# Reading mutations in a minibinder for a Neorhizobium DUF6894 protein

The target, a DUF6894 domain-containing protein from Neorhizobium: MQRFYLHLNYLHDFVADPDGSEYPDLQTARFEALQGTRDLAADCLRRGEEFKLWSVRVCNADGDMLDEVFVQEALEGIIPVIAVPSASTVSTL

The starting minibinder, 87 residues long: MRELEEEVKARREALREALAEGPEAGLEKGEEIYRFVKEEAEKIEDEEIRFEVLRAAKRWKYYLLARYERLYERGLRKIEEILSRLQ

The predicted pose of the binder on its target:
Amino acid sequence: MQRFYLHLNYLHDFVADPDGSEYPDLQTARFEALQGTRDLAADCLRRGEEFKLWSVRVCNADGDMLDEVFVQEALEGIIPVIAVPSASTVSTL
Amino acid sequence: MRELEEEVKARREALREALAEGPEAGLEKGEEIYRFVKEEAEKIEDEEIRFEVLRAAKRWKYYLLARYERLYERGLRKIEEILSRLQ
Repeated sequence: MQRFYLHLNYLHDFVADPDGSEYPDLQTARFEALQGTRDLAADCLRRGEEFKLWSVRVCNADGDMLDEVFVQEALEGIIPVIAVPSASTVSTL
Repeated sequence: MRELEEEVKARREALREALAEGPEAGLEKGEEIYRFVKEEAEKIEDEEIRFEVLRAAKRWKYYLLARYERLYERGLRKIEEILSRLQ
């Protein structure tokens, strides 16, 4: 068991994980960061709300960044193409 | 000692009340509940259930860290579900 810190990196904010959590290895900590991000994104998608998280930084107790999980990477494996409305004919709202 | 499931359920009700007061009150209560769950889960003798509860608590902590209030109660309900299997 090793302690990892899952810090939340937003475009305009940063939320530090104050205590961290114990995981058997970095791959497990990374997986939990991915799954947690997917849970948040799924709720935002269902409600039509903006998802503001940019990445999760997986750090050790010394503050070294061991990995960074981008939200785009987490969703790409589930939603390979995230379509944005084109400007052509979307004029009625 | 009272069943941990019942203690978590009571705290879920307290969390709902705190959230009604505002997002900061909800977050503070949630962090208090997380510490309680983590401490009590480490006392669970069944190793598989202990790991399941601790994993679910870590996921729930992630919702608190993200300030994602809509998932707070859902996360606690998942913990209660796992704890119900101890009986």

The target's site combines strand residues such as L8, V15 and Y23, a loop carrying D17, and a helical face where G36 and L40 lie among the charged E32, D39, D43 and R47. The binder meets it mainly through helix 3. All structures and outcomes here are computed, and none comes from a measurement. Each step mutates the incumbent, the best design so far.

## Step 1: K61Y and Y62M

On binder helix 3, K61 forms a salt bridge with target D17, while Y62 lies against target L8, G36 and L40 and hydrogen-bonds to T37. What do K61Y and Y62M do together?

Computed binding goes down, and the starting design stays. The variant cannot be placed reliably, so contacts offer no explanation.

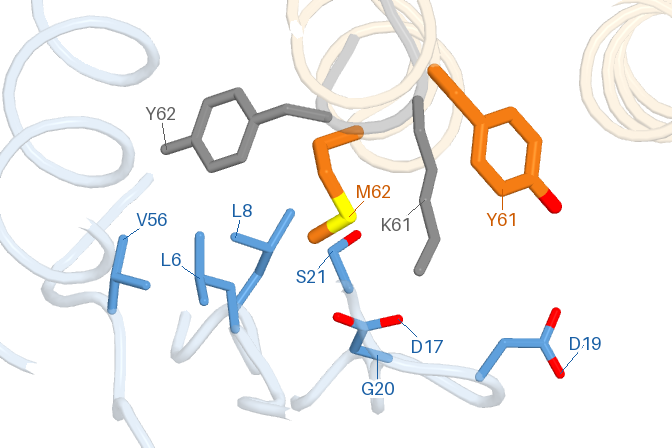
K61Y and Y62M laid onto the earlier pose, with old side chains gray, new ones orange, and target residues including L8 and D17 blue. The close-ups each come from a single predicted structure, whose polar contacts are dashed; only those that persist from model to model count as bonds in the text.

## Step 2: Y62M and Y68S

The binder's loop residue Y68 touches target L40 and hydrogen-bonds to D43 and the C44 backbone. What if Y62M is paired with Y68S instead?

The predicted effect is strongly positive, and both mutations enter the incumbent. M62 keeps target L8, G36 and L40, S68 only grazes L40 and D43, and binder K61 gains a hydrogen bond to target S21. Shedding bulky rings may let the helix seat better, though neither mutation can take sole credit.

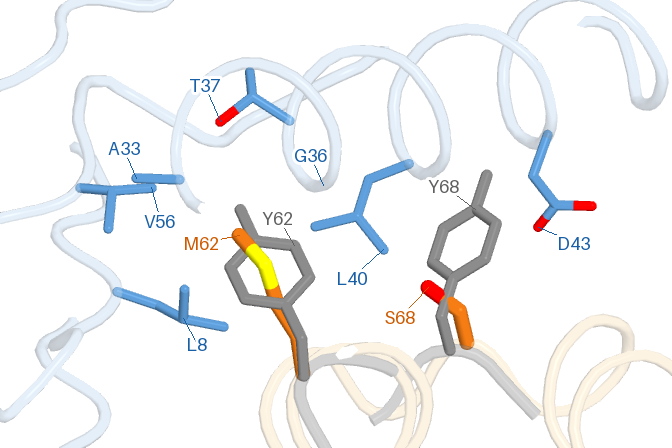
Y62M and Y68S beside target L8, G36, L40 and D43.

## Step 3: L65G

L65, on binder helix 3, rests against target L8, V15 and D17. What happens when L65G removes its side chain?

Computed binding drops sharply. The glycine backbone hydrogen-bonds to target Y10, the pose shifts, and binder K61 loses its salt bridge to target D17. A side chain here probably helps position the binder, and glycine may also loosen the helix.

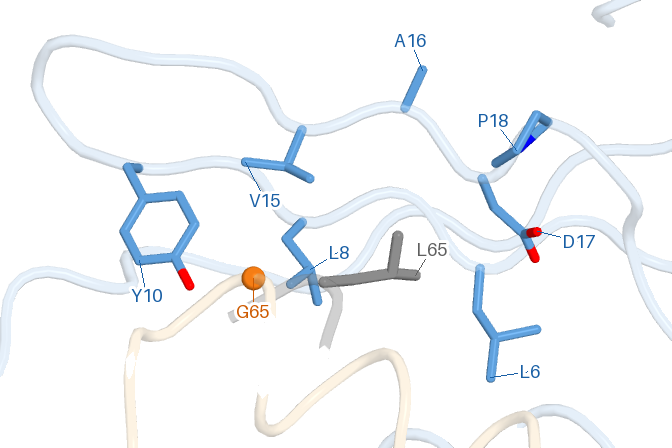
L65G near target L8, Y10, V15 and D17.

## Step 4: K38R, L65Q and A66G

Binder K38, on helix 2, sits near the similarly charged target R3, and A66, next to L65, touches target L40. How do K38R, L65Q and A66G fare?

The variant is far inferior by the score. R38 meets target D19 and Q65 retains target L8 and V15, but G66 loses target L40, and binder K61 again parts from target D17. These losses may matter, but the three effects cannot be separated.

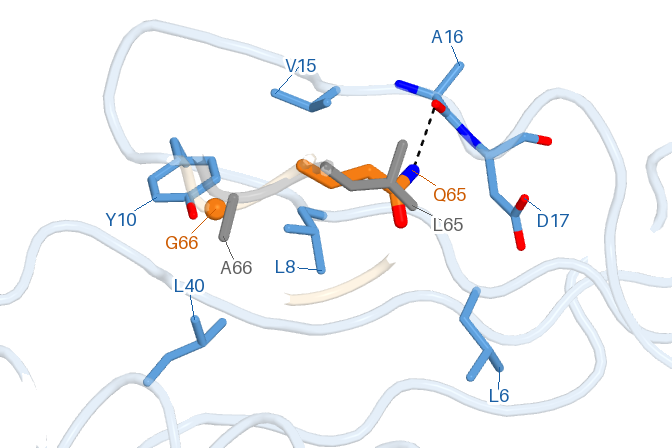
L65Q and A66G with target L8, V15, A16 and L40.

## Step 5: M1S

The binder's first residue makes no lasting contact with the target. Does M1S matter?

Computed binding goes up, and S1 is carried forward. Serine does not engage the target either, so contacts leave the gain unexplained.

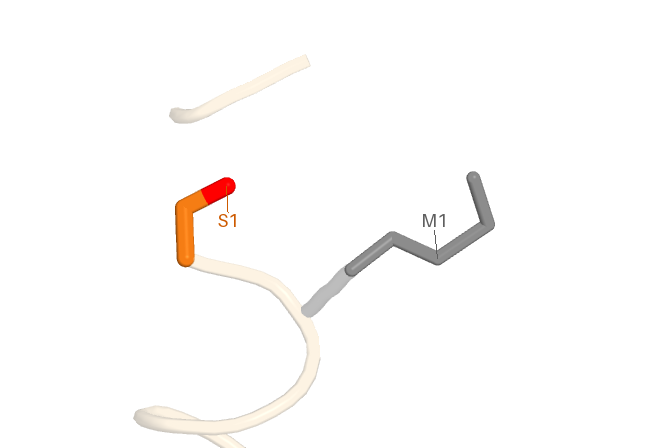
M1S, with the old binder laid onto the new pose and no target residue near enough to draw.

## Step 6: L65G with S1 in place

Binder L65 still lies against target L8, V15 and D17. How does L65G behave in this incumbent?

The predicted effect is strongly negative. G65 only skims the target's strands, while binder K58 loses target E22 and Y23, and K61 loses its bridge to target D17. The repeat suggests that position 65 supports its neighbours' contacts.

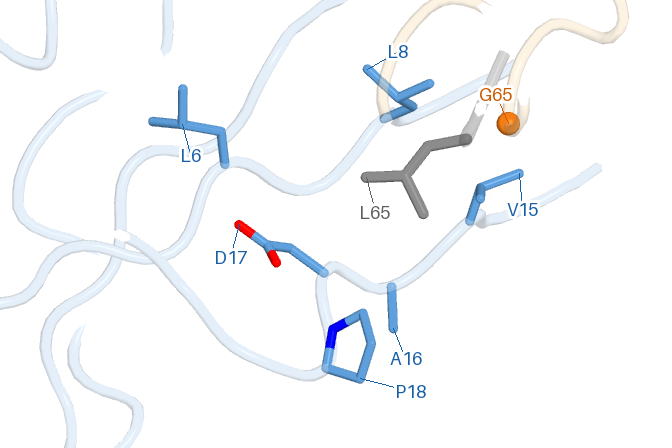
L65G facing target L8, V15 and D17.

## Step 7: E31K, W60F and R70H

Binder E31 and W60, on helices 2 and 3, have no regular target partners, while R70 on helix 4 lies against target R46 and R47. What follows from E31K, W60F and R70H?

This design is superior by the score and becomes the incumbent. H70 hydrogen-bonds to target R47, and binder R59 now reaches target G36. Less charge repulsion might contribute, but so might K31 and F60, although they stay off the interface.

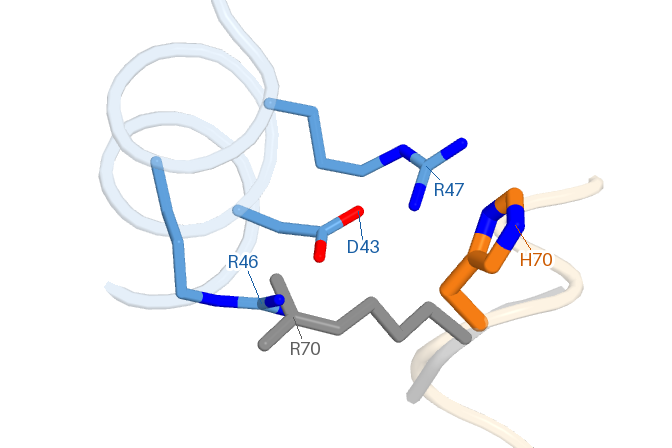
R70H beside target D43, R46 and R47.

## Step 8: M62R and H70F

Binder M62 nestles against target L8 and G36, and H70 bonds to target R47. Where do M62R and H70F lead?

Computed binding falls. R62 touches target L6 instead, F70 loses the hydrogen bond, and binder R59 loses target Q35, G36 and D39. A charge at 62 may suit this largely nonpolar patch poorly, though it is not tested alone.

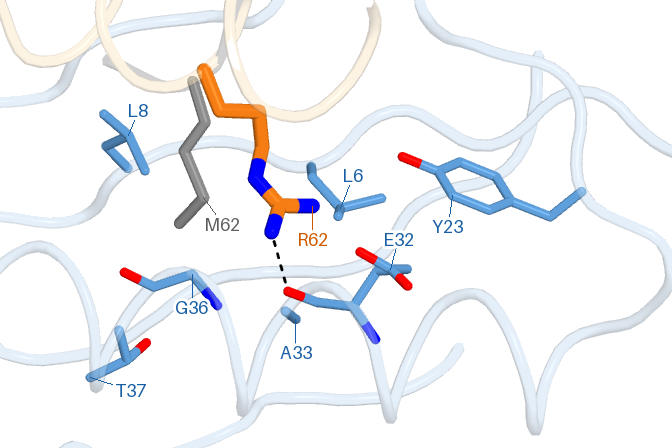
M62R among target L6, L8 and G36.

## Step 9: H70E

What if H70E replaces the binder's hydrogen-bonding partner for target R47 with an acid?

Computed binding is essentially unchanged, so H70 stays. E70 touches target R47 without forming a salt bridge, suggesting that the histidine's hydrogen bond is dispensable.

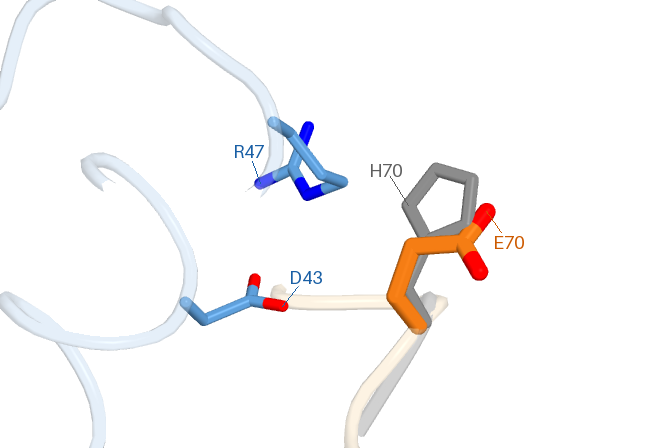
H70E near target D43 and R47.

## Step 10: R55N and L71H

R55 on binder helix 3 pairs with target E32, and L71 on helix 4 covers target L40 and D43. What comes of R55N with L71H?

The predicted effect is negative. N55 disengages from the target, and H71 keeps only target D43. Either the lost salt bridge or the lost nonpolar contact could be responsible.

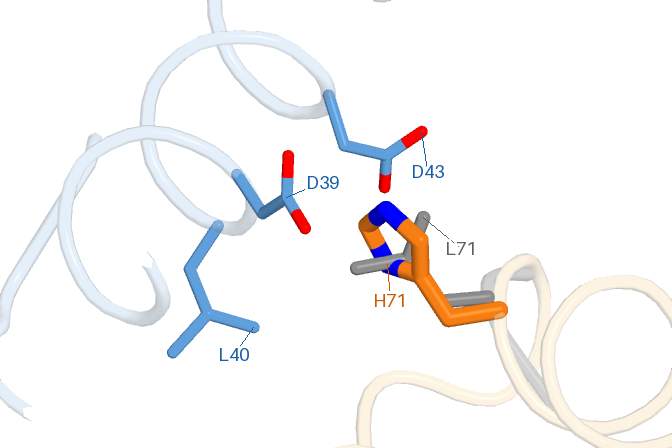
L71H with target D39, L40 and D43.

## Step 11: K61G

Binder K61 bridges to target D17 and hydrogen-bonds to S21 and the G20 backbone. How does K61G compare?

It is inferior by the score. Glycine makes none of these contacts, so the lysine's reach and charge probably help hold this acidic loop.

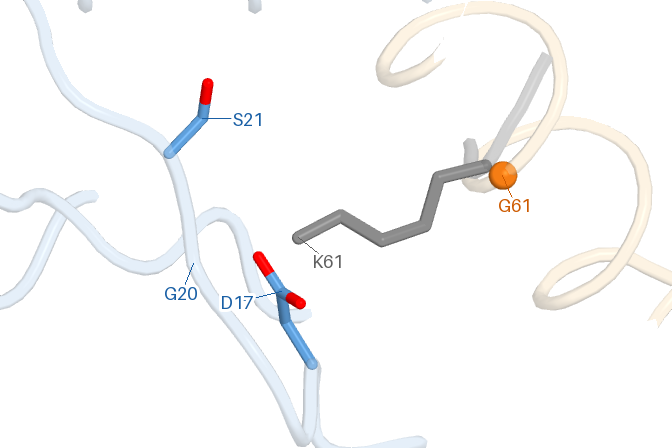
K61G opposite target D17, G20 and S21.

## Step 12: H70K

Binder H70 bonds to target R47. What happens when H70K puts a positive charge there?

The predicted effect is about neutral, and the incumbent stands. K70 still touches target R47, without the bond. Since both charges are tolerated, relief of repulsion looks a weak explanation for step 7.

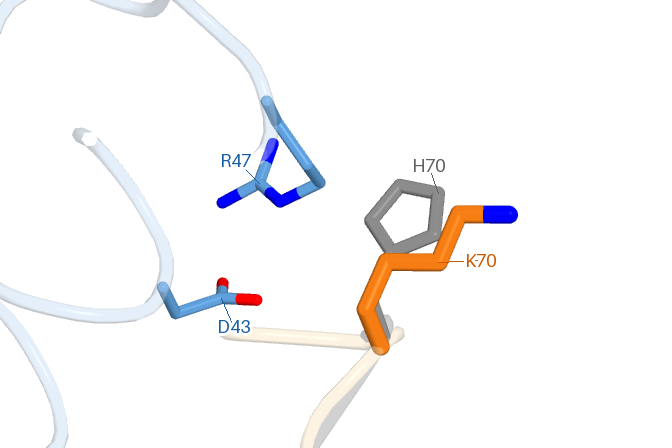
H70K beside target D43 and R47.

## Step 13: R55N

Binder R55 forms a salt bridge with target E32. What does R55N do alone?

Computed binding holds roughly level, and R55 is retained. The bridge disappears, while binder K38 gains one to target D19, perhaps compensating. This points to L71H as the likely liability in step 10.

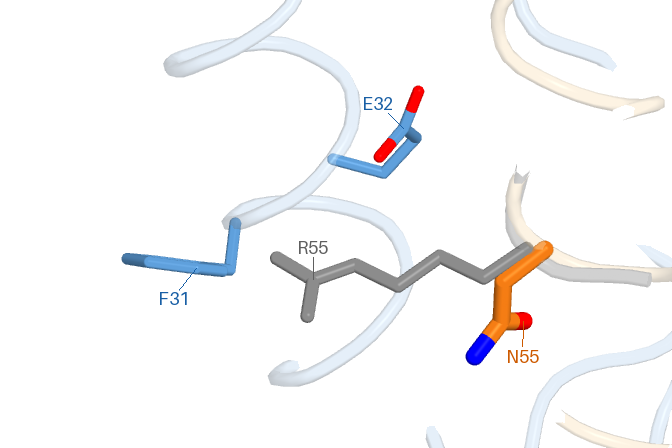
R55N near target F31 and E32.

## Step 14: R59V

R59, on binder helix 3, bridges target E32 and D39 and lies along Q35 and G36. How does R59V turn out?

Computed binding goes down. Valine only brushes the two acids, presumably because it lacks the length and charge to engage them.

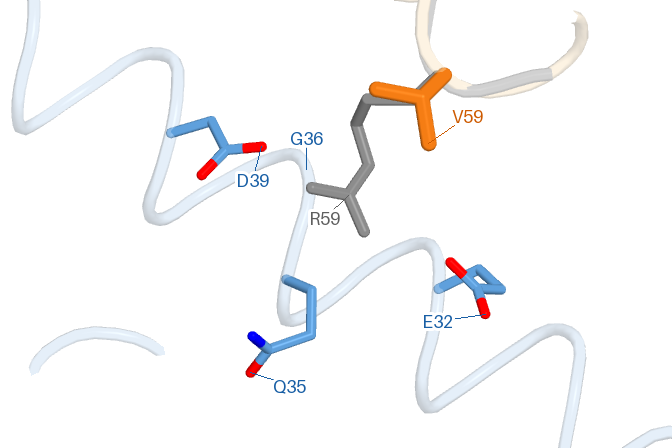
R59V facing target E32, Q35, G36 and D39.

## Step 15: L65N

Binder L65 contacts target L8, V15 and D17. What if L65N makes it polar?

The designs are about equal by the score, and leucine stays. N65 touches those target residues lightly, along with A16 and P18. Set against glycine, this suggests that having a side chain matters more than its being nonpolar.

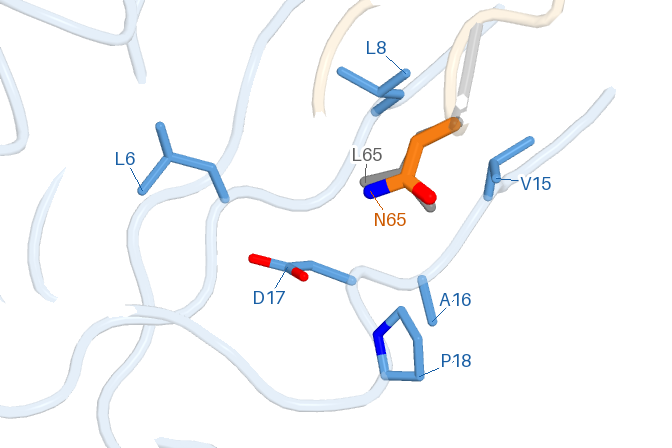
L65N among target L8, V15, A16, D17 and P18.

## Step 16: K58M, L65I and H70D

K58 on binder helix 3 touches target S21 and Y23 and bonds to the E22 backbone. What results when K58M joins L65I, by target L8, and H70D, by target R47?

The predicted effect is strongly negative. M58 loses the backbone bond, I65 keeps leucine's partners, and D70 bridges to target R47 but approaches the acidic D43. The lost bond, repulsion or isoleucine's branching within a helix could each contribute.

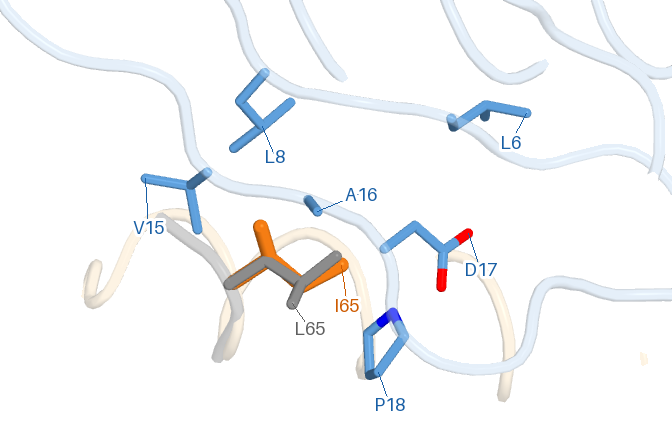
L65I against target L8, V15 and D17.

## Step 17: L65E, S68A and H70R

Binder L65 adjoins target D17, S68 grazes target L40, and H70 bonds to target R47. How do L65E, S68A and H70R combine?

Computed binding falls steeply. A68 makes only faint contact, while E65 sits by target D17 and R70 by target R47. These like-charge pairs are plausible causes, especially the first, given that position 70 accepts lysine.

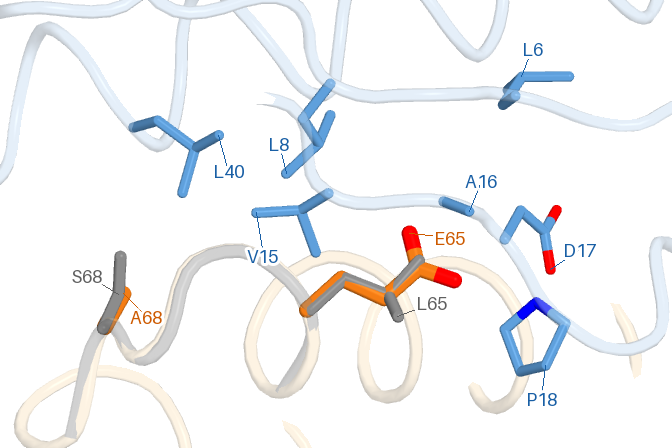
L65E and S68A with target L8, D17 and L40.

## Step 18: M62Y, H70Y and L71F

Binder M62 meets target L8 and G36, H70 meets target R47, and L71 meets target L40 and D43. What do three aromatic mutations, M62Y, H70Y and L71F, bring?

The variant is far inferior by the score. Y62 hydrogen-bonds to target T37, but Y70 moves to target R46, F71 leaves target L40, and binder L65 loses target L8. The combined bulk may disturb the fit.

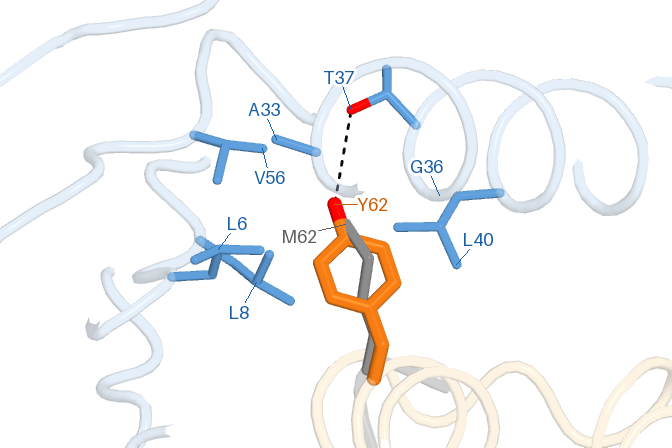
M62Y beside target L8, G36, T37 and L40.

## What the predictions favor

The best design is the incumbent from step 7, carrying M1S, E31K, W60F, Y62M, Y68S and R70H. It is far superior to the start by the score, and its interface is confidently predicted.

Its sequence: SRELEEEVKARREALREALAEGPEAGLEKGKEIYRFVKEEAEKIEDEEIRFEVLRAAKRFKMYLLARSEHLYERGLRKIEEILSRLQ

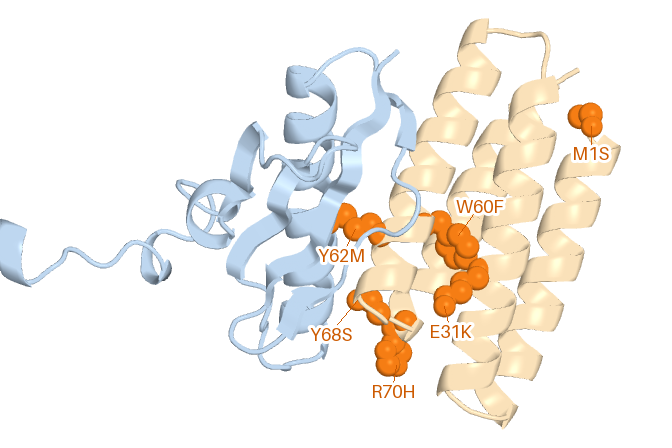
The final complex, with the target pale blue, the binder pale orange, and side chains that differ from the start as orange spheres.

The predictions favor long, positive side chains on binder helix 3: R59 for target E32 and D39, and K61 for target D17. Binder K58 and Y63 add hydrogen bonds to target E22 and D39, though neither is tested alone. Moderately sized nonpolar residues appear to suit the rest, with M62 against target L8 and G36, and L71 joining the smaller A66 against target L40. Methionine at 62 with serine at 68 is much preferred to two tyrosines.

Binder position 65 accepts leucine or asparagine, position 55 can spare its salt bridge, and position 70 takes histidine, glutamate or lysine. The predictions argue against glycine at 61 or 65 and valine at 59. Less directly, from combined mutations, they also discourage arginine at 62, an acid at 65, and a ring in place of L71.